Client: The target is a probable Brix domain-containing ribosomal biogenesis protein from Thermoprotei.

Target sequence: MVKKKIIVTTSHRPSPRTRTFVKELSSVLPFSVKINRGKKTLTDLLIDALTINANRLIVVHERKGNPSALKVYVVEGKKLKEYVTFNLAGVALWRELTNVSKVYNPESIAVEFHEEELAVLVEKITFSFNAKILYDENLKREFDVIVSLKPRNKTVLLLFINPSINKIVGPILKIKEVKGNNI

Starting nanobody sequence: QVQLQESGGGLVQAGGSLRLSCAASGRTFSDYDMGWFRQAPGKEREFVATVLADDGITVYADFVKGRFTLSRDNAKNMVYLQMNSLKPEDTAVYYCGAQHIDNFGYREEDFDYWGQGTQVTVSS

Here is the predicted structure of the unmutated complex.
């Protein structure tokens, strides 16, 4: 079965912090490719997606030099379709954390589902990352990366975990809002 | 309102250790991520470390990573900064700060409440 790829890129003229975040995010998403935005338009990025057989395009936007949103597009036919925007209160970079590990070329990713009030968020993340939903916690070790969601008061903390050693392997995202269109 | 009081500063020789404490009072401690900043004379206040509420995830500035350990005790409304392998460059006033859990950032303006600071002096 041919695995579909994910392009991860930035808005134009990204800060160093945003470039590092994209590098760290792409390292935990199976079959993802980091592409430097440069002067590329969305049409240029669509061409890139068709060339490498990508079905998702994730564009990281920033505010005041910090990652502030993930805008996710679906590659459908020869068109890009907006799917969802994850608005972020902020991020913590993997390199800023301790007691962490790295994952190398992950091939599988699943999103934990424990809270019914997070069902829509779980669905949107799962589709955006070409992931599976993990309904049975006993199966988590079958995946290279687990996305863990921890609800806060008005935000949700998103973690990338290596389930074999229970360590964070990527950046942390604090999601404050999800805006999206159905497909 | 959250009120913060730092303690544990002092004079220490290079290579030595100190443990800073921050006592929080007022609003619910569990609604805040807690951090430490420092300010050397003539410099801007700079981020040292933060610990997230309830999960204990800690974030460190590069210049202290591996030498400092931040922890929190939600039962006692306390935050602790264990500072090991101290260098003269670590000499500063250290400030405890609180940031509501719905916010996220590592700049001075991203924190809502501050203590009065505690002096740390590292002699060569």
């Amino acid at each position: 079965m041919v695995k579909k790829k994910i392009i991860v890129t930035t808005s134009h003229r990204p800060s160093p912090r945003t470039r590092t975040f994209v590098k760290e995010l792409s390292s935990v998403l199976p079959f993802s490719v980091k592409i430097n935005r440069g002067k590329k338009t969305l049409t240029d990025l669509l061409i890139d997606a068709l060339t490498i057989n990508a079905n998702r395009l994730i564009v990281v936007h920033e505010r005041k030099g910090n990652p502030s949103a993930l805008k996710v597009y679906v590659v459908e036919g020869k068109k890009l379709k907006e799917y969802v925007t994850f608005n972020l209160a902020g991020v913590a970079l993997w390199r800023e954390l301790t007691n962490v590990s790295k994952v190398y070329n992950p091939e599988s990713i699943a999103v934990e589902f424990h809270e019914e009030e997070l069902a829509v968020l779980v669905e949107k993340i799962t589709f955006s990352f070409n992931a599976k939903i993990l309904y049975d916690e006993n199966l988590k070790r079958e995946f290279d990366v687990i996305v863990s969601l921890k609800p806060r008061n008005k935000t949700v903390l998103l973690l990338f975990i290596n389930p074999s050693i229970n360590k964070i392997v990527g950046p942390i995202l604090k999601i404050k809002e999800v805006k999206g269109n159905n497909i | 309102q959250v009120q913060l009081q730092e303690s544990g500063g002092g004079l220490v020789q290079a290579g030595g250790s100190l443990r800073l404490s921050c006592a929080a009072s007022g609003r619910t401690f569990s609604d805040y991520d807690m951090g430490w900043f420092r300010q050397a004379p003539g410099k801007e206040r700079e981020f040292v470390a933060t610990v997230l509420a309830d999960d204990g995830i800690t974030v460190y500035a590069d210049f202290v990573k591996g030498r400092f350990t931040l922890s929190r005790d939600n039962a006692k409304n306390m935050v602790y900064l264990q500072m090991n392998s101290l260098k003269p460059e670590d000499t500063a006033v250290y400030y405890c700060g609180a940031q509501h859990i719905d916010n996220f950032g590592y700049r001075e303006e991203d924190f809502d409440y501050w203590g009065q600071g505690t002096q740390v002096t590292v002699s060569s």

Consultant: All structures and binding effects here are computed rather than measured, so they may be mistaken.

Client: Numbering sequentially along each chain, the binder's Asp102 in CDR3 lies against target Asn153 and Lys154, hydrogen bonding to Asn153 and the Lys154 backbone. Does D102N make the binder stickier?

Consultant: No, it is predicted to be less sticky, and the variant has no reliable placement on the target. Asparagine keeps the shape but loses the negative charge, which may matter beside a lysine.

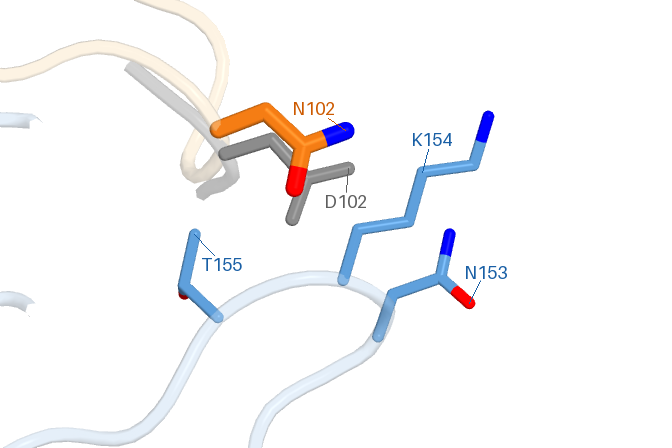
D102N with target Asn153, Lys154 and Thr155; close-ups show the old side chain in gray, the new one in orange and target residues in blue. The close-ups each come from a single predicted structure, whose polar contacts are dashed; the description keeps to bonds found in a majority of the models.

Client: Is D102Q, replacing the same aspartate beside target Asn153 and Lys154, predicted to give the better binder?

Consultant: No, it is predicted to be far worse, with no dependable binding position. Glutamine is both neutral and longer, so it probably misplaces the hydrogen-bonding group as well as removing the charge.

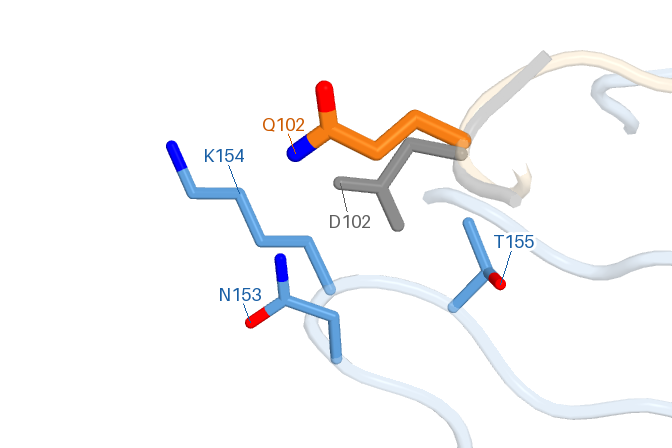
D102Q with target Asn153, Lys154 and Thr155.

Client: The binder's Asp54 in CDR2 only grazes target Arg152. What does D54N do to binding?

Consultant: It weakens predicted binding and leaves the arrangement of the complex uncertain. Such a light contact hardly explains that, though attraction between an acid and an arginine can act without close packing.

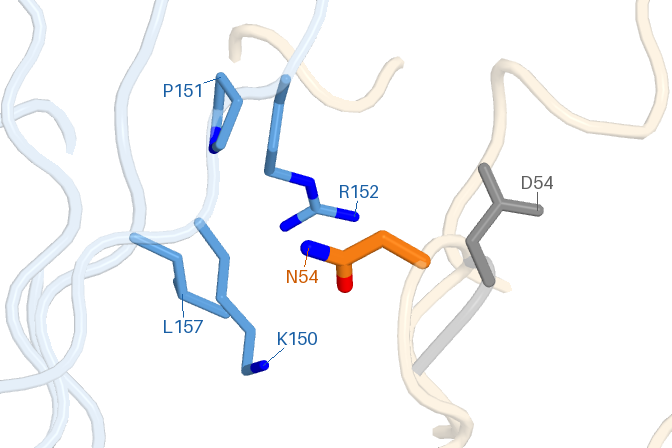
D54N with target Lys150, Pro151, Arg152 and Leu157.

Client: The binder's Phe104 in CDR3 covers target Ala89, Gly90, Val91, Ala92 and Lys174. Does F104V make a better or a worse binder?

Consultant: A much worse one in the prediction, with no settled fit. Those small target residues and the lysine's carbon chain offer a largely nonpolar surface, which valine may be too short to reach.

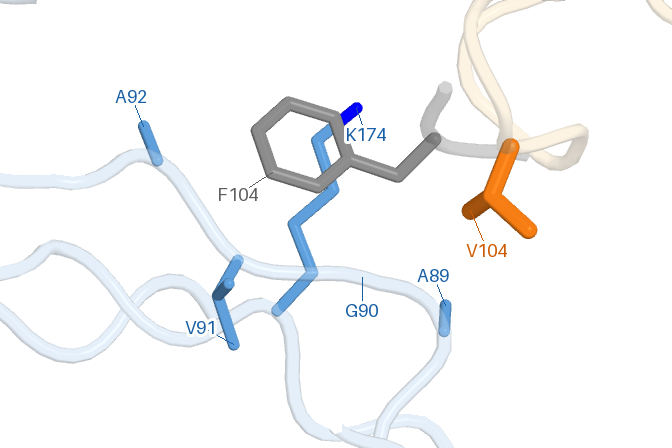
F104V with target Ala89 through Ala92 and Lys174.

Client: The binder's Ile101 in CDR3 rests against target Arg152 and Asn153, and its backbone hydrogen bonds to Lys174. Weaker or stronger with I101V?

Consultant: Stronger, as modelled. Val101 keeps the Arg152 and Lys174 contacts, leaves Asn153, and adds a backbone hydrogen bond to target Thr155. The binder's His100 now meets Asn153, and its Tyr106 hydrogen bonds to target Glu96. Trimming one carbon may let the loop settle more closely. I101V joins the parent sequence.

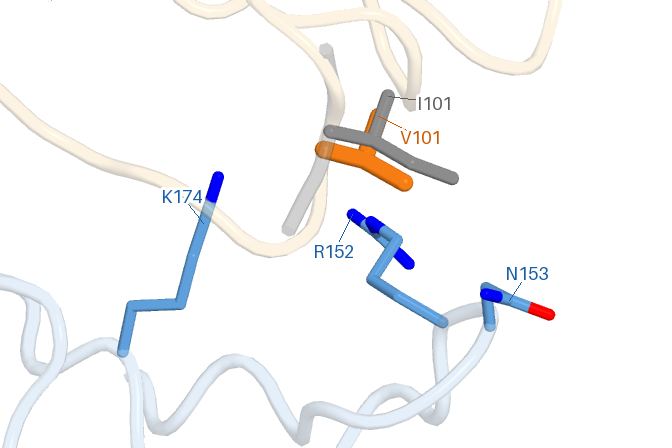
I101V with target Arg152, Asn153 and Lys174.

Client: With Val101 in place, the binder's Phe104 still covers target Ala89 through Ala92 and Lys174. Does F104V make this version stickier?

Consultant: No, it is predicted to be much less sticky, again without a trustworthy placement. The change at 101 apparently cannot make up for so short a side chain at 104.

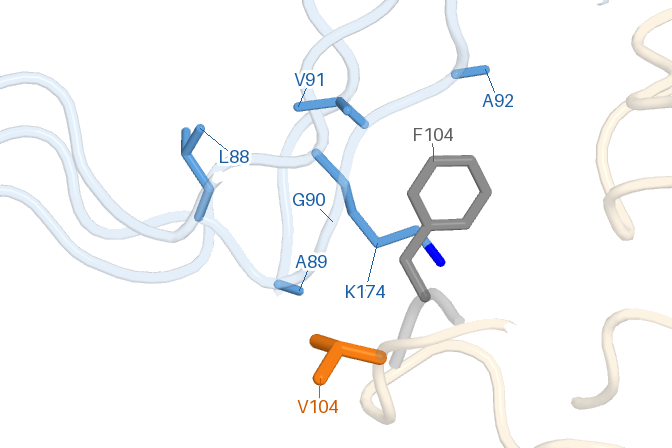
F104V with target Leu88 through Ala92 and Lys174.

Client: The binder's Leu52 in CDR2 sits against target Leu157. Is the L52N variant predicted to be the better binder?

Consultant: No, it is predicted to be far worse, and its position on the target is unresolved. Two leucines shelter each other from water, whereas a polar amide would probably give up water without finding a hydrogen-bond partner there.

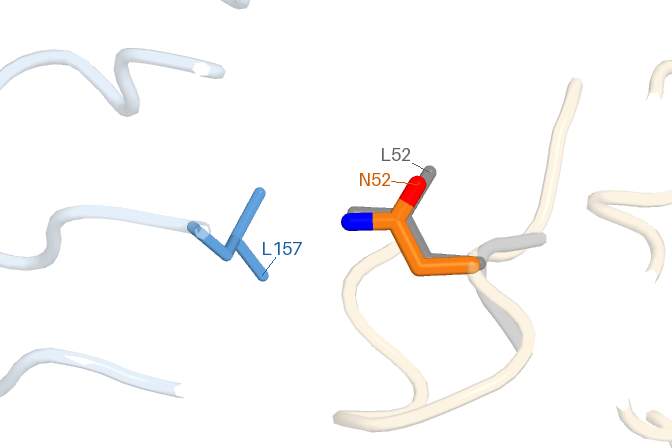
L52N, laid onto the earlier design's pose, with target Leu157.

Client: What does F104N do to binding, replacing the binder's ring over target Ala89 through Ala92 and Lys174?

Consultant: It greatly weakens predicted binding, and no convincing complex emerges. Asparagine is smaller and polar, so it likely covers this nonpolar patch poorly.

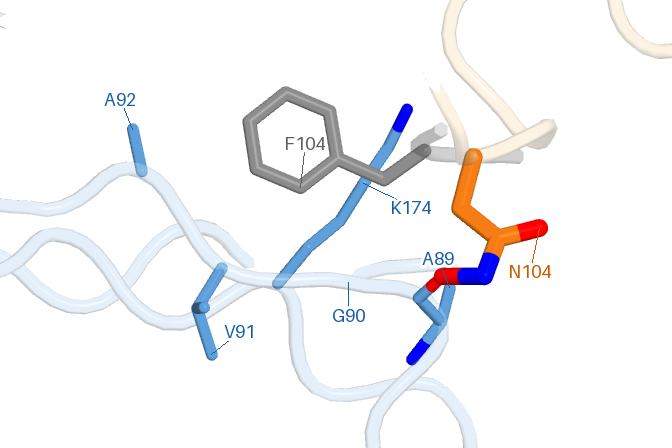
F104N with target Ala89 through Ala92 and Lys174.

Client: The binder's Asp55 in CDR2 forms a salt bridge with target Lys150. Is the binder better or worse with D55W?

Consultant: It is predicted to be much worse, with no reliable docking position. Tryptophan cannot form that salt bridge, and its bulk may also be hard to accommodate. This variant does not separate the two effects.

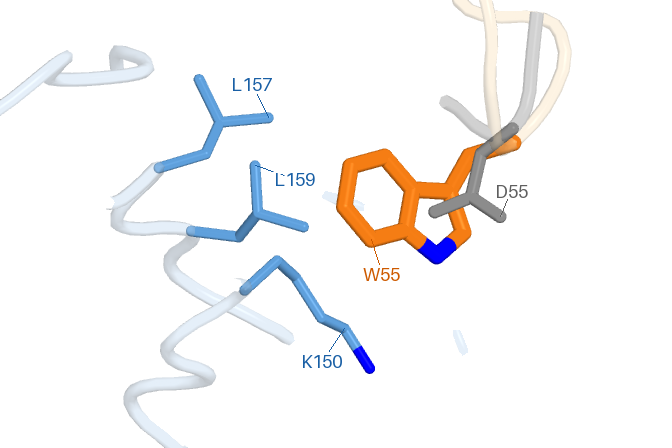
D55W with target Lys150, Leu157 and Leu159.

Client: In the current parent sequence, Asp102 nestles against target Asn153, Lys154 and Thr155, hydrogen bonding to Asn153, Thr155 and the backbone of Lys154 and Thr155. Weaker or stronger with D102P?

Consultant: Far weaker, as computed, and the binding arrangement is uncertain. Proline's side chain cannot make those hydrogen bonds, and its ring may force the loop into a different shape.

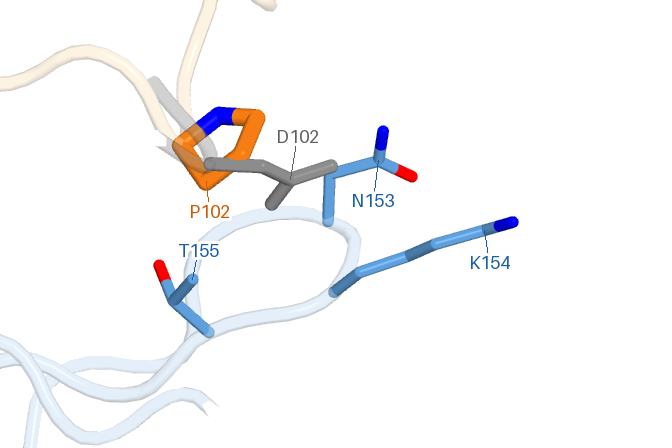
D102P with target Asn153, Lys154 and Thr155.

Client: Does D102T, at that same hydrogen-bonded position beside target Asn153 through Thr155, make the binder stickier?

Consultant: No, the prediction is much less sticky, with no clear placement. Threonine is small and polar, but a neutral hydroxyl is probably a poor substitute for a carboxylate, which can accept hydrogen bonds on both oxygens.

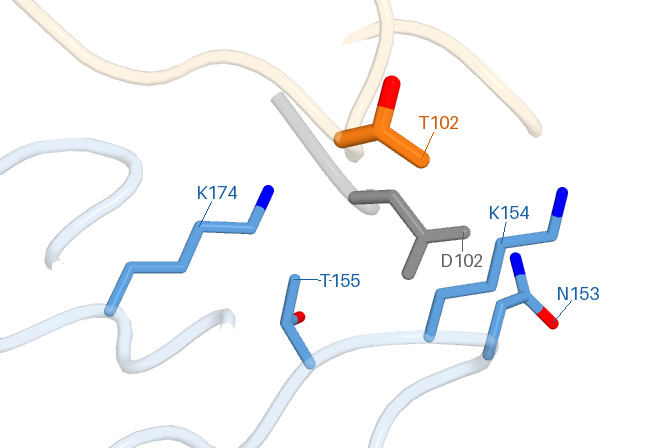
D102T with target Asn153, Lys154, Thr155 and Lys174.

Client: F104Y adds a hydroxyl to the binder's ring over target Ala89 through Ala92 and Lys174. Is this variant predicted to be the better binder?

Consultant: No, it is predicted to be far worse. Tyr104 keeps the contacts except Ala89. The binder's Asp33 gains a salt bridge with target Arg152, but His100 leaves target Asn153 and Val101 loses its hydrogen bond to target Thr155. The extra length and polarity may shift CDR3, so an aromatic ring alone seems insufficient.

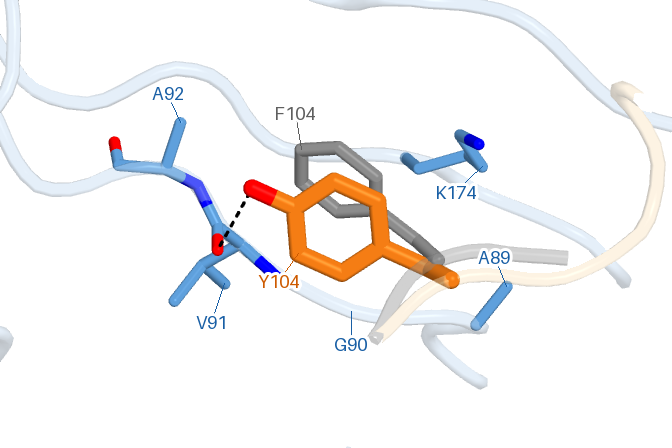
F104Y with target Ala89 through Ala92 and Lys174.

Client: What does D102N do to binding now that Val101 is present and the binder's Asp102 engages target Thr155 as well as Asn153 and Lys154?

Consultant: It sharply weakens predicted binding. Asn102 still touches Asn153 and Lys154 and bonds to the Lys154 backbone, but loses the Asn153 hydrogen bond and all contact with Thr155. A new salt bridge from binder Asp33 to target Arg152 does not compensate. Replacing an acceptor oxygen with a donor nitrogen likely spoils the match to this loop.

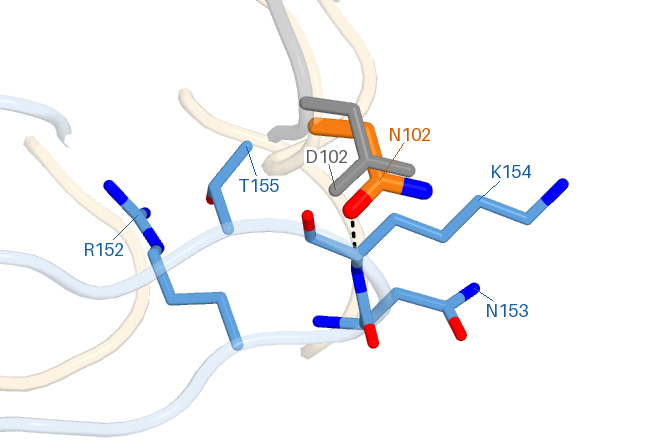
D102N with target Arg152, Asn153, Lys154 and Thr155.

Client: D102E lengthens the binder's acid that bonds to target Asn153 through Thr155. Does that give a better or a worse binder?

Consultant: A worse one, according to the prediction. Glu102 only brushes those residues and target Ala89. The binder's Tyr106 gains contact with target Ala92 but loses its hydrogen bond to Glu96, while the His100 contact with target Asn153 and the Val101 bond to target Thr155 disappear. The drop is smaller than for neutral replacements in this parent sequence, suggesting that charge helps but length matters too.

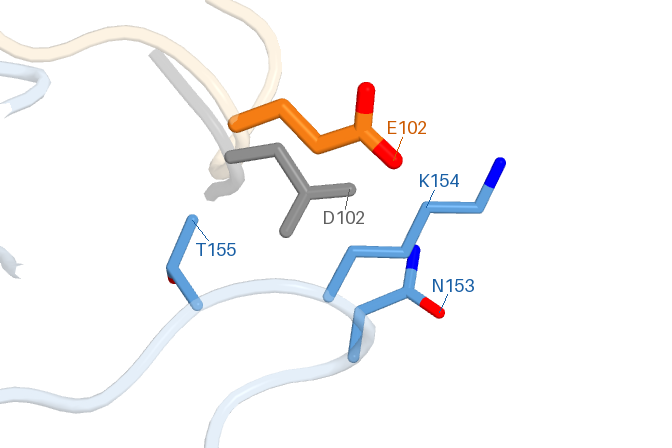
D102E with target Asn153, Lys154 and Thr155.

Client: Weaker or stronger with D102Q in the Val101 parent sequence, replacing the aspartate held by target Asn153 through Thr155?

Consultant: Much weaker in the prediction, with no dependable fit. Glutamine has roughly glutamate's length without its charge, which supports the idea that both properties count.

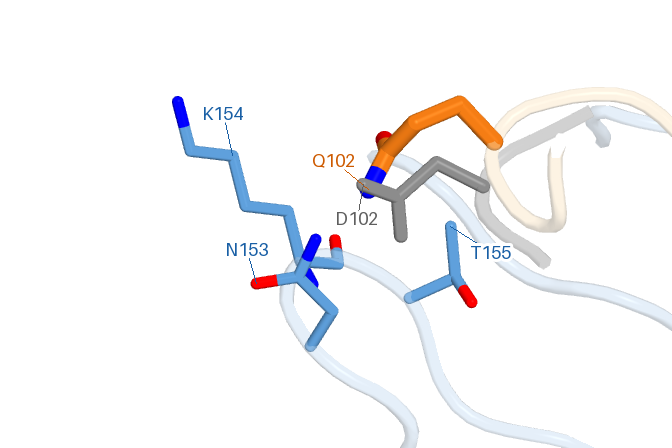
D102Q with target Asn153, Lys154 and Thr155.

Client: The binder's Ala53 in CDR2 has no consistent contact with the target. Does A53W make the binder stickier?

Consultant: Yes, it is predicted to be stickier. Trp53 lies against target Lys150, and a broad aromatic ring suits both a lysine's carbon chain and its positive charge. That may outweigh the losses: the salt bridge from binder Asp54 to target Arg152, the His100 contact with target Asn153, and a hydrogen bond from Tyr106 to the target's Val91 backbone. A53W joins I101V in the parent sequence.

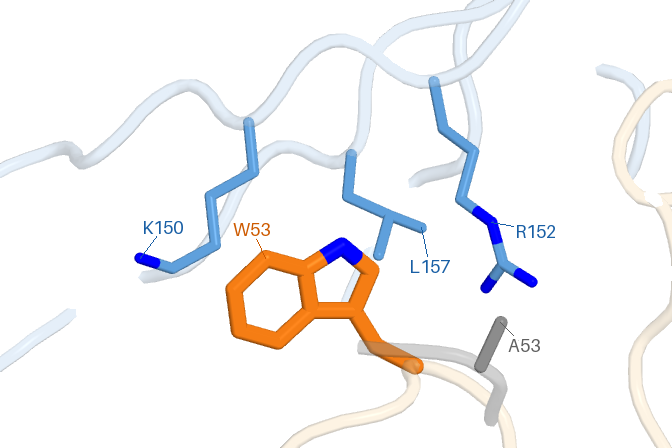
A53W with target Lys150, Arg152 and Leu157.

Client: In that parent sequence, Phe104 still spans target Ala89 through Ala92 and Lys174. Is the F104L variant predicted to be the better binder?

Consultant: Yes, it is predicted to be far better, and the mutation is kept. Leu104 touches only Gly90, Val91 and Lys174. Elsewhere, binder Asp54 regains its salt bridge with target Arg152, binder Asp62 forms one with target Arg95, and binder Val59 meets target Ala92. The Val101 bond to target Thr155 and the Tyr106 contacts with target Glu96 are lost. Leucine is nonpolar, longer than valine and less bulky than the rings, so it may fill the patch while letting the binder seat better. It appears only alongside Trp53, so the gain could depend on that residue.

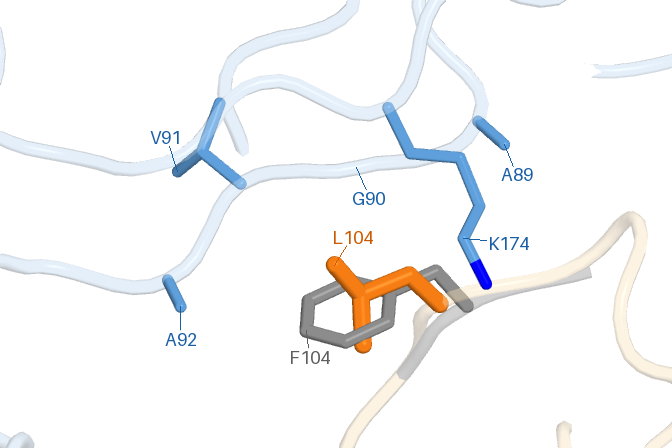
F104L with target Ala89 through Ala92 and Lys174.

Client: Which design comes out best overall?

Consultant: The one with A53W, I101V and F104L. It is predicted to bind far better than the starting nanobody, with a confidently modelled interface.

Final sequence: QVQLQESGGGLVQAGGSLRLSCAASGRTFSDYDMGWFRQAPGKEREFVATVLWDDGITVYADFVKGRFTLSRDNAKNMVYLQMNSLKPEDTAVYYCGAQHVDNLGYREEDFDYWGQGTQVTVSS

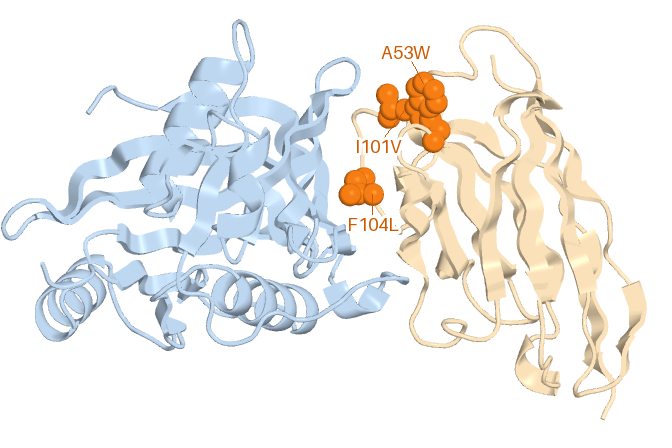
The whole final complex, with the target in pale blue, the binder in pale orange and side chains that differ from the start as orange spheres.

Client: What does this target want from a binder?

Consultant: The predictions favor acids facing its positive residues and well-sized nonpolar side chains on its hydrophobic patches. In CDR3, they favor aspartate at 102 for the target's Asn153 through Thr155, leucine at 104 over Gly90, Val91 and Lys174, and valine at 101 beside Arg152.

In CDR2, they favor leucine at 52 against target Leu157, and aspartates at 54 and 55 paired with target Arg152 and Lys150. Tryptophan suits position 53, where it finally rests on Arg152. Binder Asp33 also pairs with target Arg152 and Lys174, and framework residues Tyr60, Asp62 and Lys65 hold target Arg95 through Thr98, though no variant tests those positions.

The predictions argue against neutralizing the acids at 54, 55 or 102, lengthening the one at 102, putting asparagine at 52, or placing a short or polar side chain at 104, tyrosine included.